Substitutions in a minibinder against a gamma-glutamyl-gamma-aminobutyrate hydrolase family protein

The target was a gamma-glutamyl-gamma-aminobutyrate hydrolase family protein from Lactobacillales.

Target sequence: MSGTQIINVALGGTVYQDLNTQYPGKVLKHHQDAPGDQPTHFISVDHDSALFKTISDNVFVNSRHHQAIKDVATDLRVVAEAPDGVIEGIENDDASIQGVQWHPENMWQHDSRQLDLFKAFIDRT

Starting binder sequence: SNVMGGLRYLQFTIDVALDRGNKRAANIYLSVLEKALEAHKDDPENSRQILPSIQEAKRKIAQ

The two are predicted to dock like this:
Amino acid sequence: MSGTQIINVALGGTVYQDLNTQYPGKVLKHHQDAPGDQPTHFISVDHDSALFKTISDNVFVNSRHHQAIKDVATDLRVVAEAPDGVIEGIENDDASIQGVQWHPENMWQHDSRQLDLFKAFIDRT
Amino acid sequence: SNVMGGLRYLQFTIDVALDRGNKRAANIYLSVLEKALEAHKDDPENSRQILPSIQEAKRKIAQ
């Protein structure tokens, strides 16, 4: 269970334990065969979010997970989604709590927006 | 799978916040970690491994 998923559960949300068998629609391959530093799909980012201020919209991201957020805790909101509707980012109202499902730490050497996410995490903590 | 990875991520985030002197961020994520531990209290190993770091973080915040 990732840090983003544990945050959601801690605040009262739920997770899909296995995305491929439990998700009610068609899903992308979220456990990619490509190397972890290679992006595999785009995400849509909410323009009103703190996440958008860091990375903008239509980000090309990696994916290495078979679990995903199902029901979002009431104090959190969805701020990023994959094309299949799988939740890729969450934050609370003032963005003091934020999480992303992909792995920017594996991508920042090749994508300056992923570096900006890494810097924002460090500065926020 | 194993929730310990997520608990350790929260523990790490608190430690970084404290090392940078950001007590506000440390308190926010400490609250999240305590709630995560309560939500997974059916495995006592989670509490055994994580509670000492919660108490240390509280001590550092109070300094």

All structures and binding changes described here were predicted computationally, and none was observed in an experiment.

The first variant combined V16M in the binder's first helix with I28H in its second, and was expected to bind more weakly than its parent, the starting design. In the parent, Val16 lay against target Thr125 and Ile28 against target Ile97. The variant could not be placed reliably on the target. Polar histidine may have been a poor partner for Ile97, but the effects of the two substitutions could not be separated.

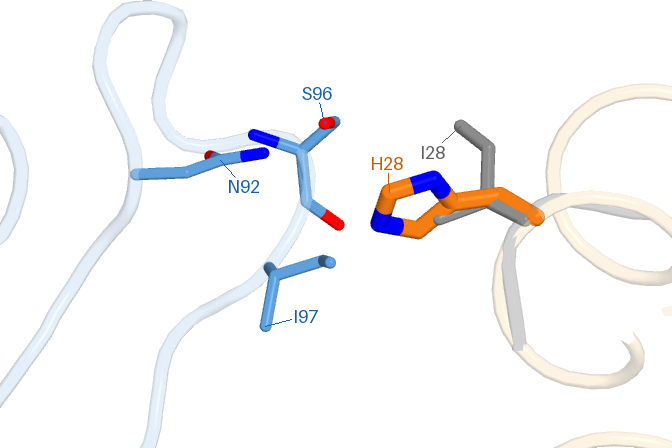
I28H overlaid on the parent's pose near target Asn92, Ser96 and Ile97, with the old side chain in gray, the new one in orange and target residues in blue. The close-ups each come from a single predicted structure, whose polar contacts are dashed; the text goes by what most predictions agree on, which may be fewer bonds.

G6Y, in the first helix, was expected to reduce affinity. Binder Gly6 had formed a backbone-to-backbone hydrogen bond with target Met1, whereas the variant's binding mode was uncertain. Glycine lets two main chains approach closely, and a tyrosine ring probably obstructed that approach.

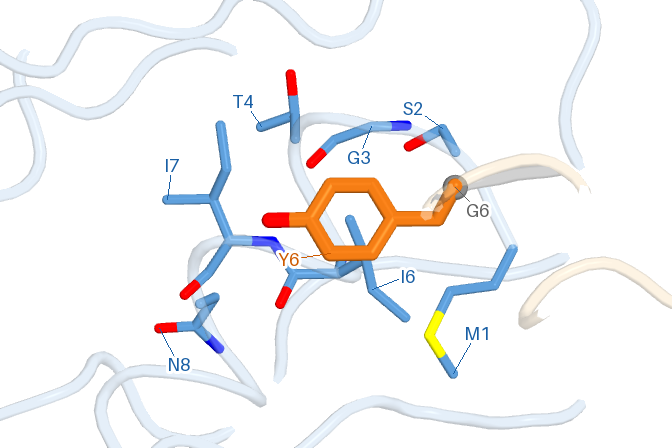
G6Y overlaid on the parent's pose, with target residues including Met1, Ser2, Gly3 and Ile6.

With S1H, at the binder's amino terminus, the modelled interface deteriorated. Ser1 had made a hydrogen bond to the backbone of target Met1. The larger histidine may not have reproduced it, although no dependable structure was available to show this.

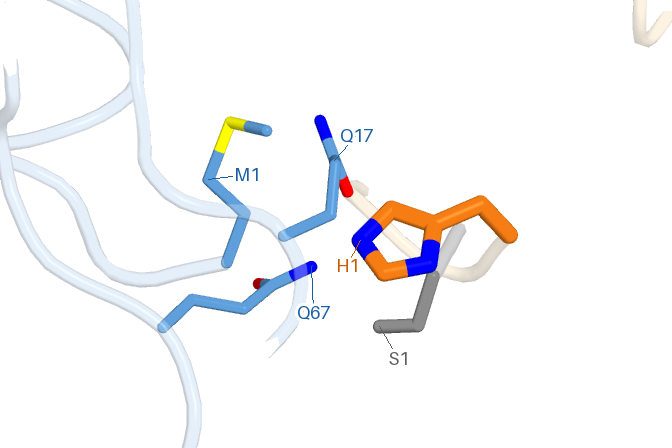
S1H with target Met1, Gln17 and Gln67.

The A39L variant, altered in the second helix, was expected to be a weaker binder. Ala39 had only grazed target Val9, and the leucine variant had no well-defined position on the target. Light contact evidently need not mean that there is useful room for a larger side chain.

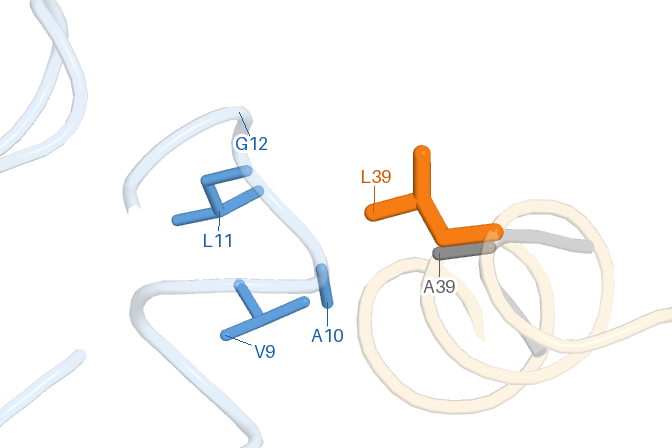
A39L overlaid on the parent's pose beside target Val9, Ala10, Leu11 and Gly12.

Y29W, also in the second helix, was expected to enhance affinity. Tyr29 had made only glancing contact with target Ile7, Ser96, Ile97, Gln98 and Arg124, whereas Trp29 packed against Ile7 and Ile97. The broader indole ring plausibly spanned these two hydrophobic side chains better. Elsewhere, binder Asn22 and Ala25 came to rest against target Thr125, Asn22 also hydrogen-bonded to its backbone, and binder Leu10 lost its packing with target Ile7. This variant became the parent.

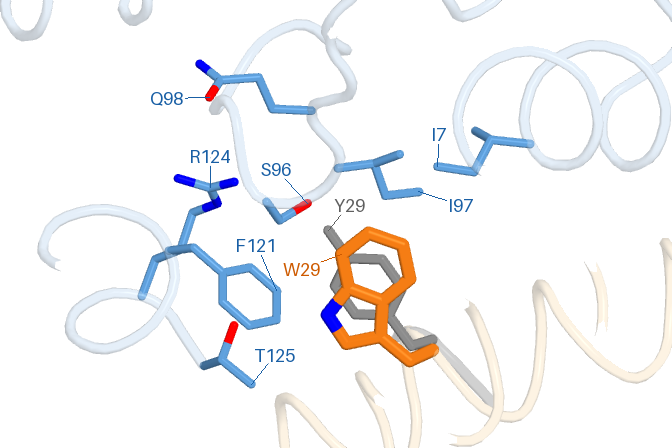
Y29W with target residues including Ile7, Ser96, Ile97 and Gln98.

A36P, further along the same helix, was expected to reduce affinity sharply. Ala36 had packed against target Ile6, and no credible complex emerged with proline. Proline lacks the amide hydrogen needed for helical hydrogen bonding, so it probably distorted this part of the binding surface.

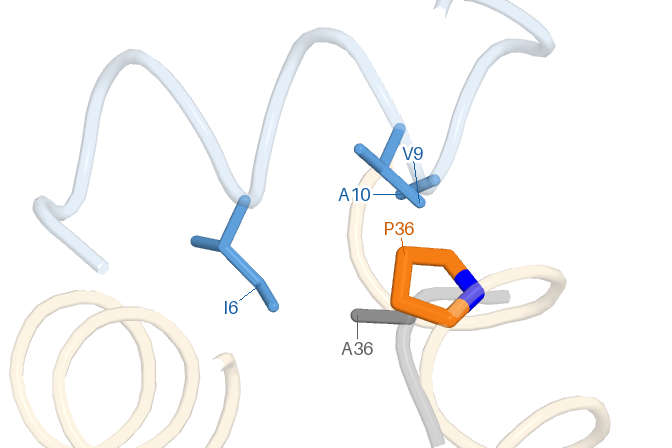
A36P overlaid on the parent's pose near target Ile6, Val9 and Ala10.

The modelled interface deteriorated with A25L, near the start of the second helix. Ala25 had sat against target Thr125, and the contacts of Leu25 could not be established. A space suited to a methyl group may have been too tight for leucine.

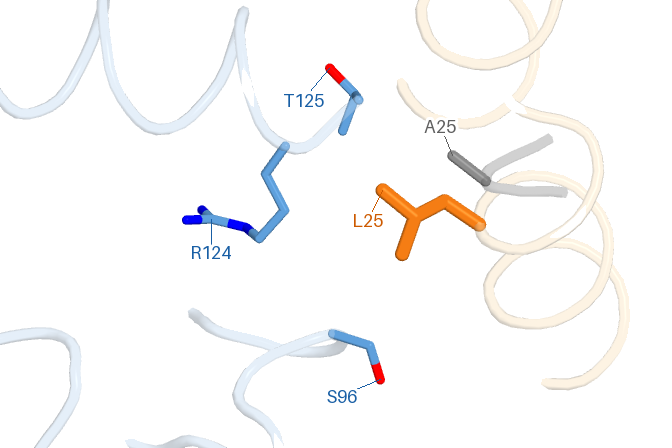
A25L with target Ser96, Arg124 and Thr125.

N22D, in the loop between the binder's helices, was expected to give a much weaker binder. Asn22 had both packed against target Thr125 and hydrogen-bonded to its backbone, while the variant's placement was unresolved. Aspartate has nearly the same shape, but its charged side chain cannot donate a hydrogen bond. Negative charge may also have been unfavorable beside Thr125, the carboxyl end of the modelled target chain.

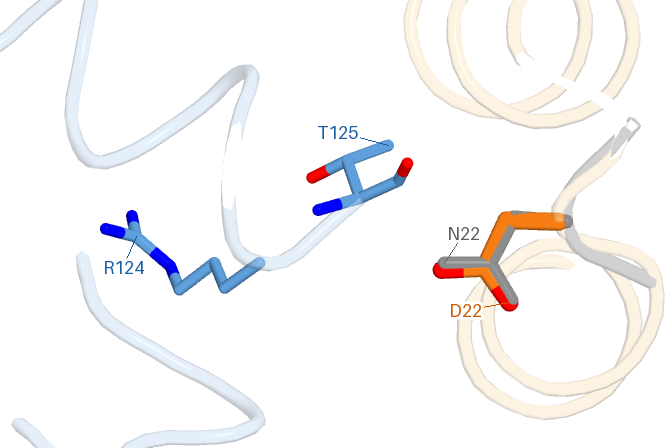
N22D overlaid on the parent's pose beside target Arg124 and Thr125.

With K35N, in the second helix, the modelled interface deteriorated severely. Lys35 had packed against target Ala10, presumably through the hydrocarbon part of its side chain. The variant gave no trustworthy arrangement, but short, polar asparagine was unlikely to offer the same surface.

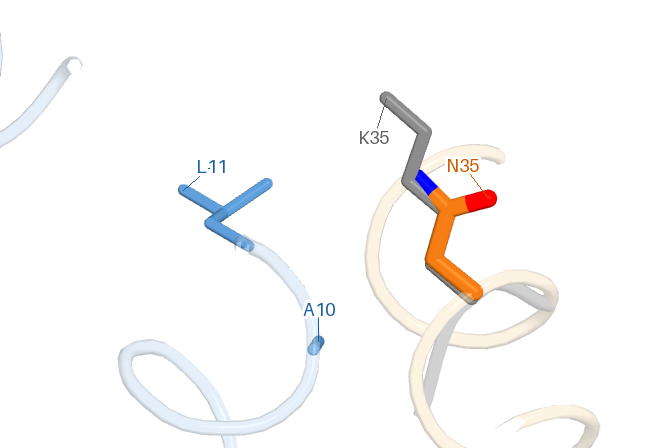
K35N overlaid on the parent's pose near target Ala10 and Leu11.

A36D was expected to reduce affinity greatly. It placed a carboxylate where binder Ala36 had met target Ile6, and left the binding mode undetermined. Burying a charge against a hydrophobic residue is costly, and aspartate also favors helices less than alanine does. Together with A36P, this suggested a need for a nonpolar, helix-compatible residue.

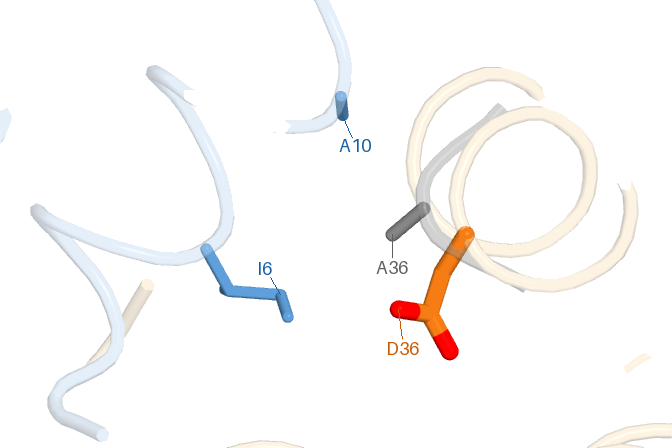
A36D overlaid on the parent's pose near target Ile6 and Ala10.

The K35I variant was expected to be a far weaker binder. No reliable structure showed whether Ile35 could keep the lysine's contact with target Ala10. Since both polar asparagine and hydrophobic isoleucine fared badly, lysine's reach, flexibility, charge or greater helix preference may have mattered.

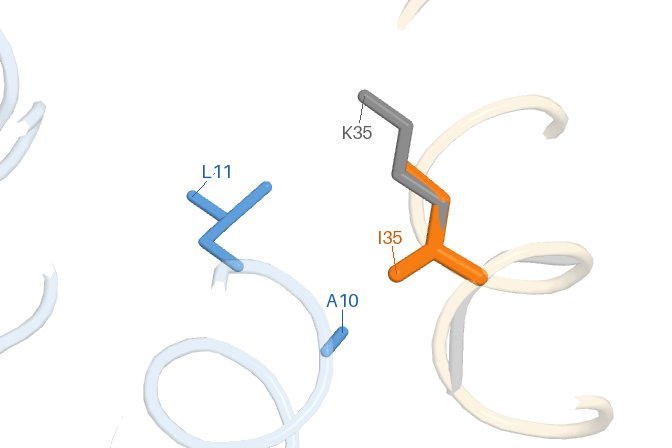
K35I overlaid on the parent's pose near target Ala10 and Leu11.

G6L caused the modelled interface to deteriorate markedly. The parent's backbone hydrogen bond between Gly6 and target Met1 could not be assessed in the variant, whose position was uncertain. Aromatic and aliphatic replacements had now both been unfavorable, consistent with a lack of room for bulk beside the target's amino terminus.

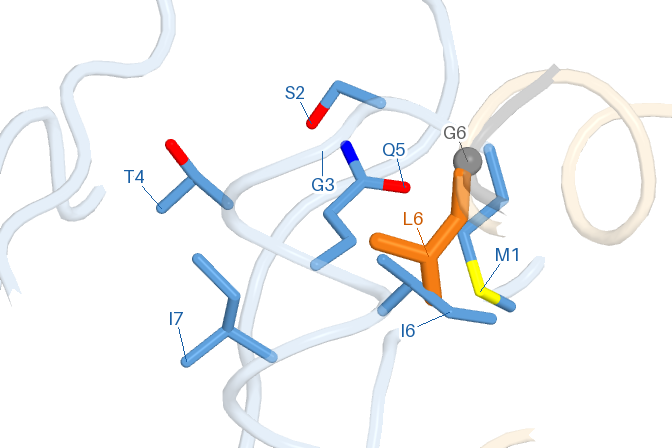
G6L overlaid on the parent's pose, with target residues Met1 through Ile7.

V16Y, in the first helix, was expected to reduce affinity. Val16 had rested on target Thr125, and the tyrosine's contacts could not be assigned with confidence. A compact side chain may have fitted best here, which would also agree with the earlier variant containing V16M.

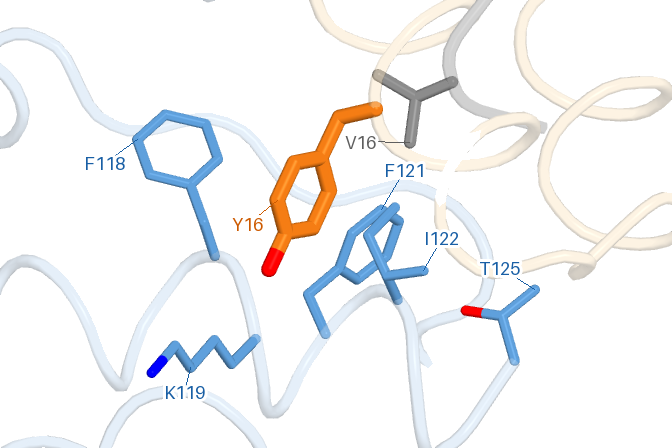
V16Y with target Phe118, Lys119, Phe121, Ile122 and Thr125.

G5P and H40F, introduced together in the first and second helices respectively, were expected to give a much stronger binder. His40 had packed only against target Val9, whereas Phe40 reached Met1, Ile6 and Val9, a hydrophobic patch well suited to a nonpolar ring. Pro5, like the glycine before it, merely brushed target Met1, although it may have stiffened the beginning of the helix. Binder Val3 gained packing with target Met1 and Ile6, and binder Leu10 regained target Ile7, while binder Leu7 and Ala36 lost their packing with Ile6. The contacts pointed toward Phe40, but neither substitution was tested alone, so the gain belonged to the pair. Both were carried forward with Y29W in the new parent.

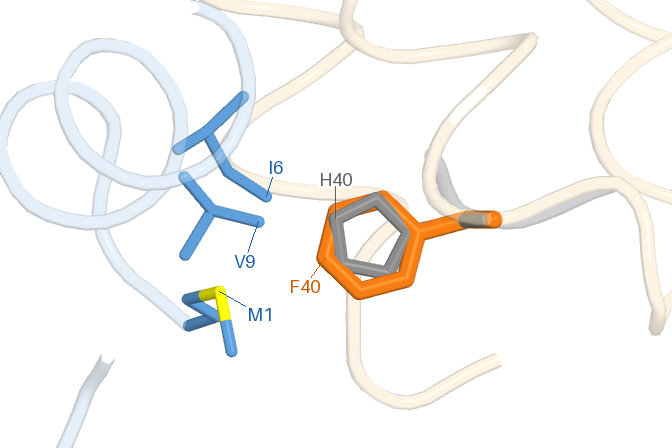
H40F with target Met1, Ile6 and Val9.

When V16Y was paired with R24Q, in the second helix, the modelled interface deteriorated. Val16 had packed against target Phe121 and Thr125, but Tyr16 lay instead against Phe118, Lys119 and Ile122. Binder Arg20 lost its hydrogen bond and packing with target Ile122, possibly displaced by the ring, and binder Val3 lost its packing with target Met1. Gln24 gave up the salt bridge from Arg24 to target Asp94 and only skimmed Thr125. Either substitution could have contributed, although V16Y alone had been unfavorable in the previous parent.

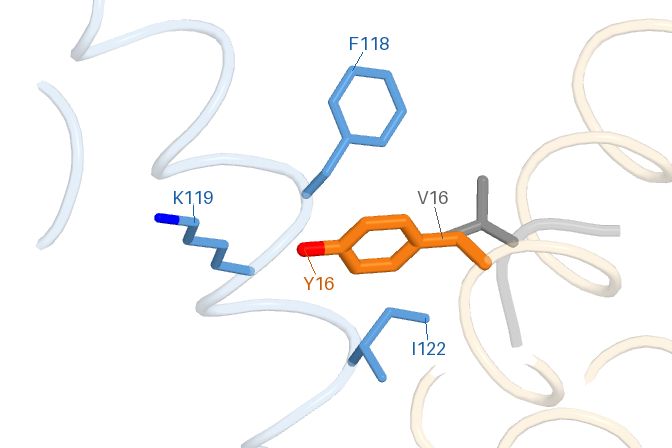
V16Y near target Phe118, Lys119 and Ile122, with the parent overlaid on the variant's pose.

D19S, late in the first helix, was expected to enhance affinity. Neither Asp19 nor Ser19 made a persistent contact with the target, and the salt bridge between binder Arg24 and target Asp94 disappeared. The contacts therefore did not explain the gain, though they suggested that this salt bridge was dispensable. The variant became the parent.

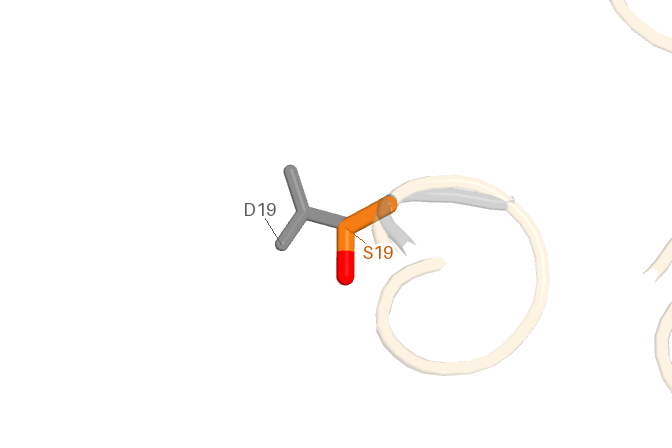
D19S, with no target residue close enough to be drawn.

R20Y, at the end of the first helix, was expected to give a weaker binder. Arg20 had packed against target Ile122 and Thr125 and hydrogen-bonded to the backbone of both, whereas Tyr20 retained only packing with Ile122. Packing was also lost between binder Phe12 and target Phe121, and between binder Val16 and target Thr125. Arginine's flexible chain and multiple hydrogen-bond donors probably suited the exposed backbone oxygens at the end of the target helix better than a rigid phenol did.

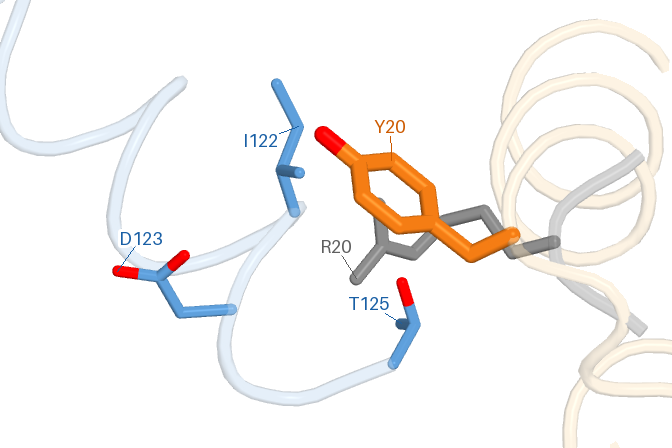
R20Y with target Ile122, Asp123 and Thr125.

The best design overall carried G5P, D19S, Y29W and H40F. It had a confidently modelled interface and was expected to be a much stronger binder than the starting design.

Final binder sequence: SNVMPGLRYLQFTIDVALSRGNKRAANIWLSVLEKALEAFKDDPENSRQILPSIQEAKRKIAQ

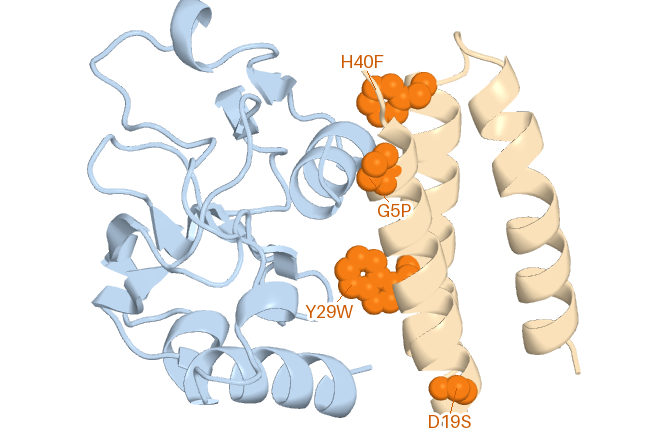
The whole final complex, with the target in pale blue, the binder in pale orange and the side chains that differ from the start as orange spheres.

Overall, the predictions favored a binder that covered the target's hydrophobic surface and hydrogen-bonded to the backbone at both ends of the target chain. In the binder's second helix, they favored large aromatic residues at two positions: Trp29 against target Ile7 and Ile97, and Phe40, introduced together with Pro5, against target Met1 and Val9. Binder Ile28, Val32, Lys35 and Ala39 extended this surface over target Ile97, Ile7, Ala10 and Val9, respectively. From the first helix, Val3, Tyr9 and Leu10 met target Ile6, Gly3 and Ile7, while binder Phe12, Thr13 and Val16 gathered around target Phe121. The polar anchors were the backbones of binder Asn2 and Gly6 at target Met1, and the hydrogen-bond donors Arg20 and Asn22 at the target's carboxyl end.

Among the residues tried in the binder, the predictions preferred glycine at position 6, alanine at 25, 36 and 39, compact valine at 16, long, flexible lysine at 35, and serine at 1 and 19. They disfavored added bulk at positions 1, 6, 16, 25 and 39, proline or aspartate at 36, shorter side chains at 35, tyrosine at 20 and negative charge at 22.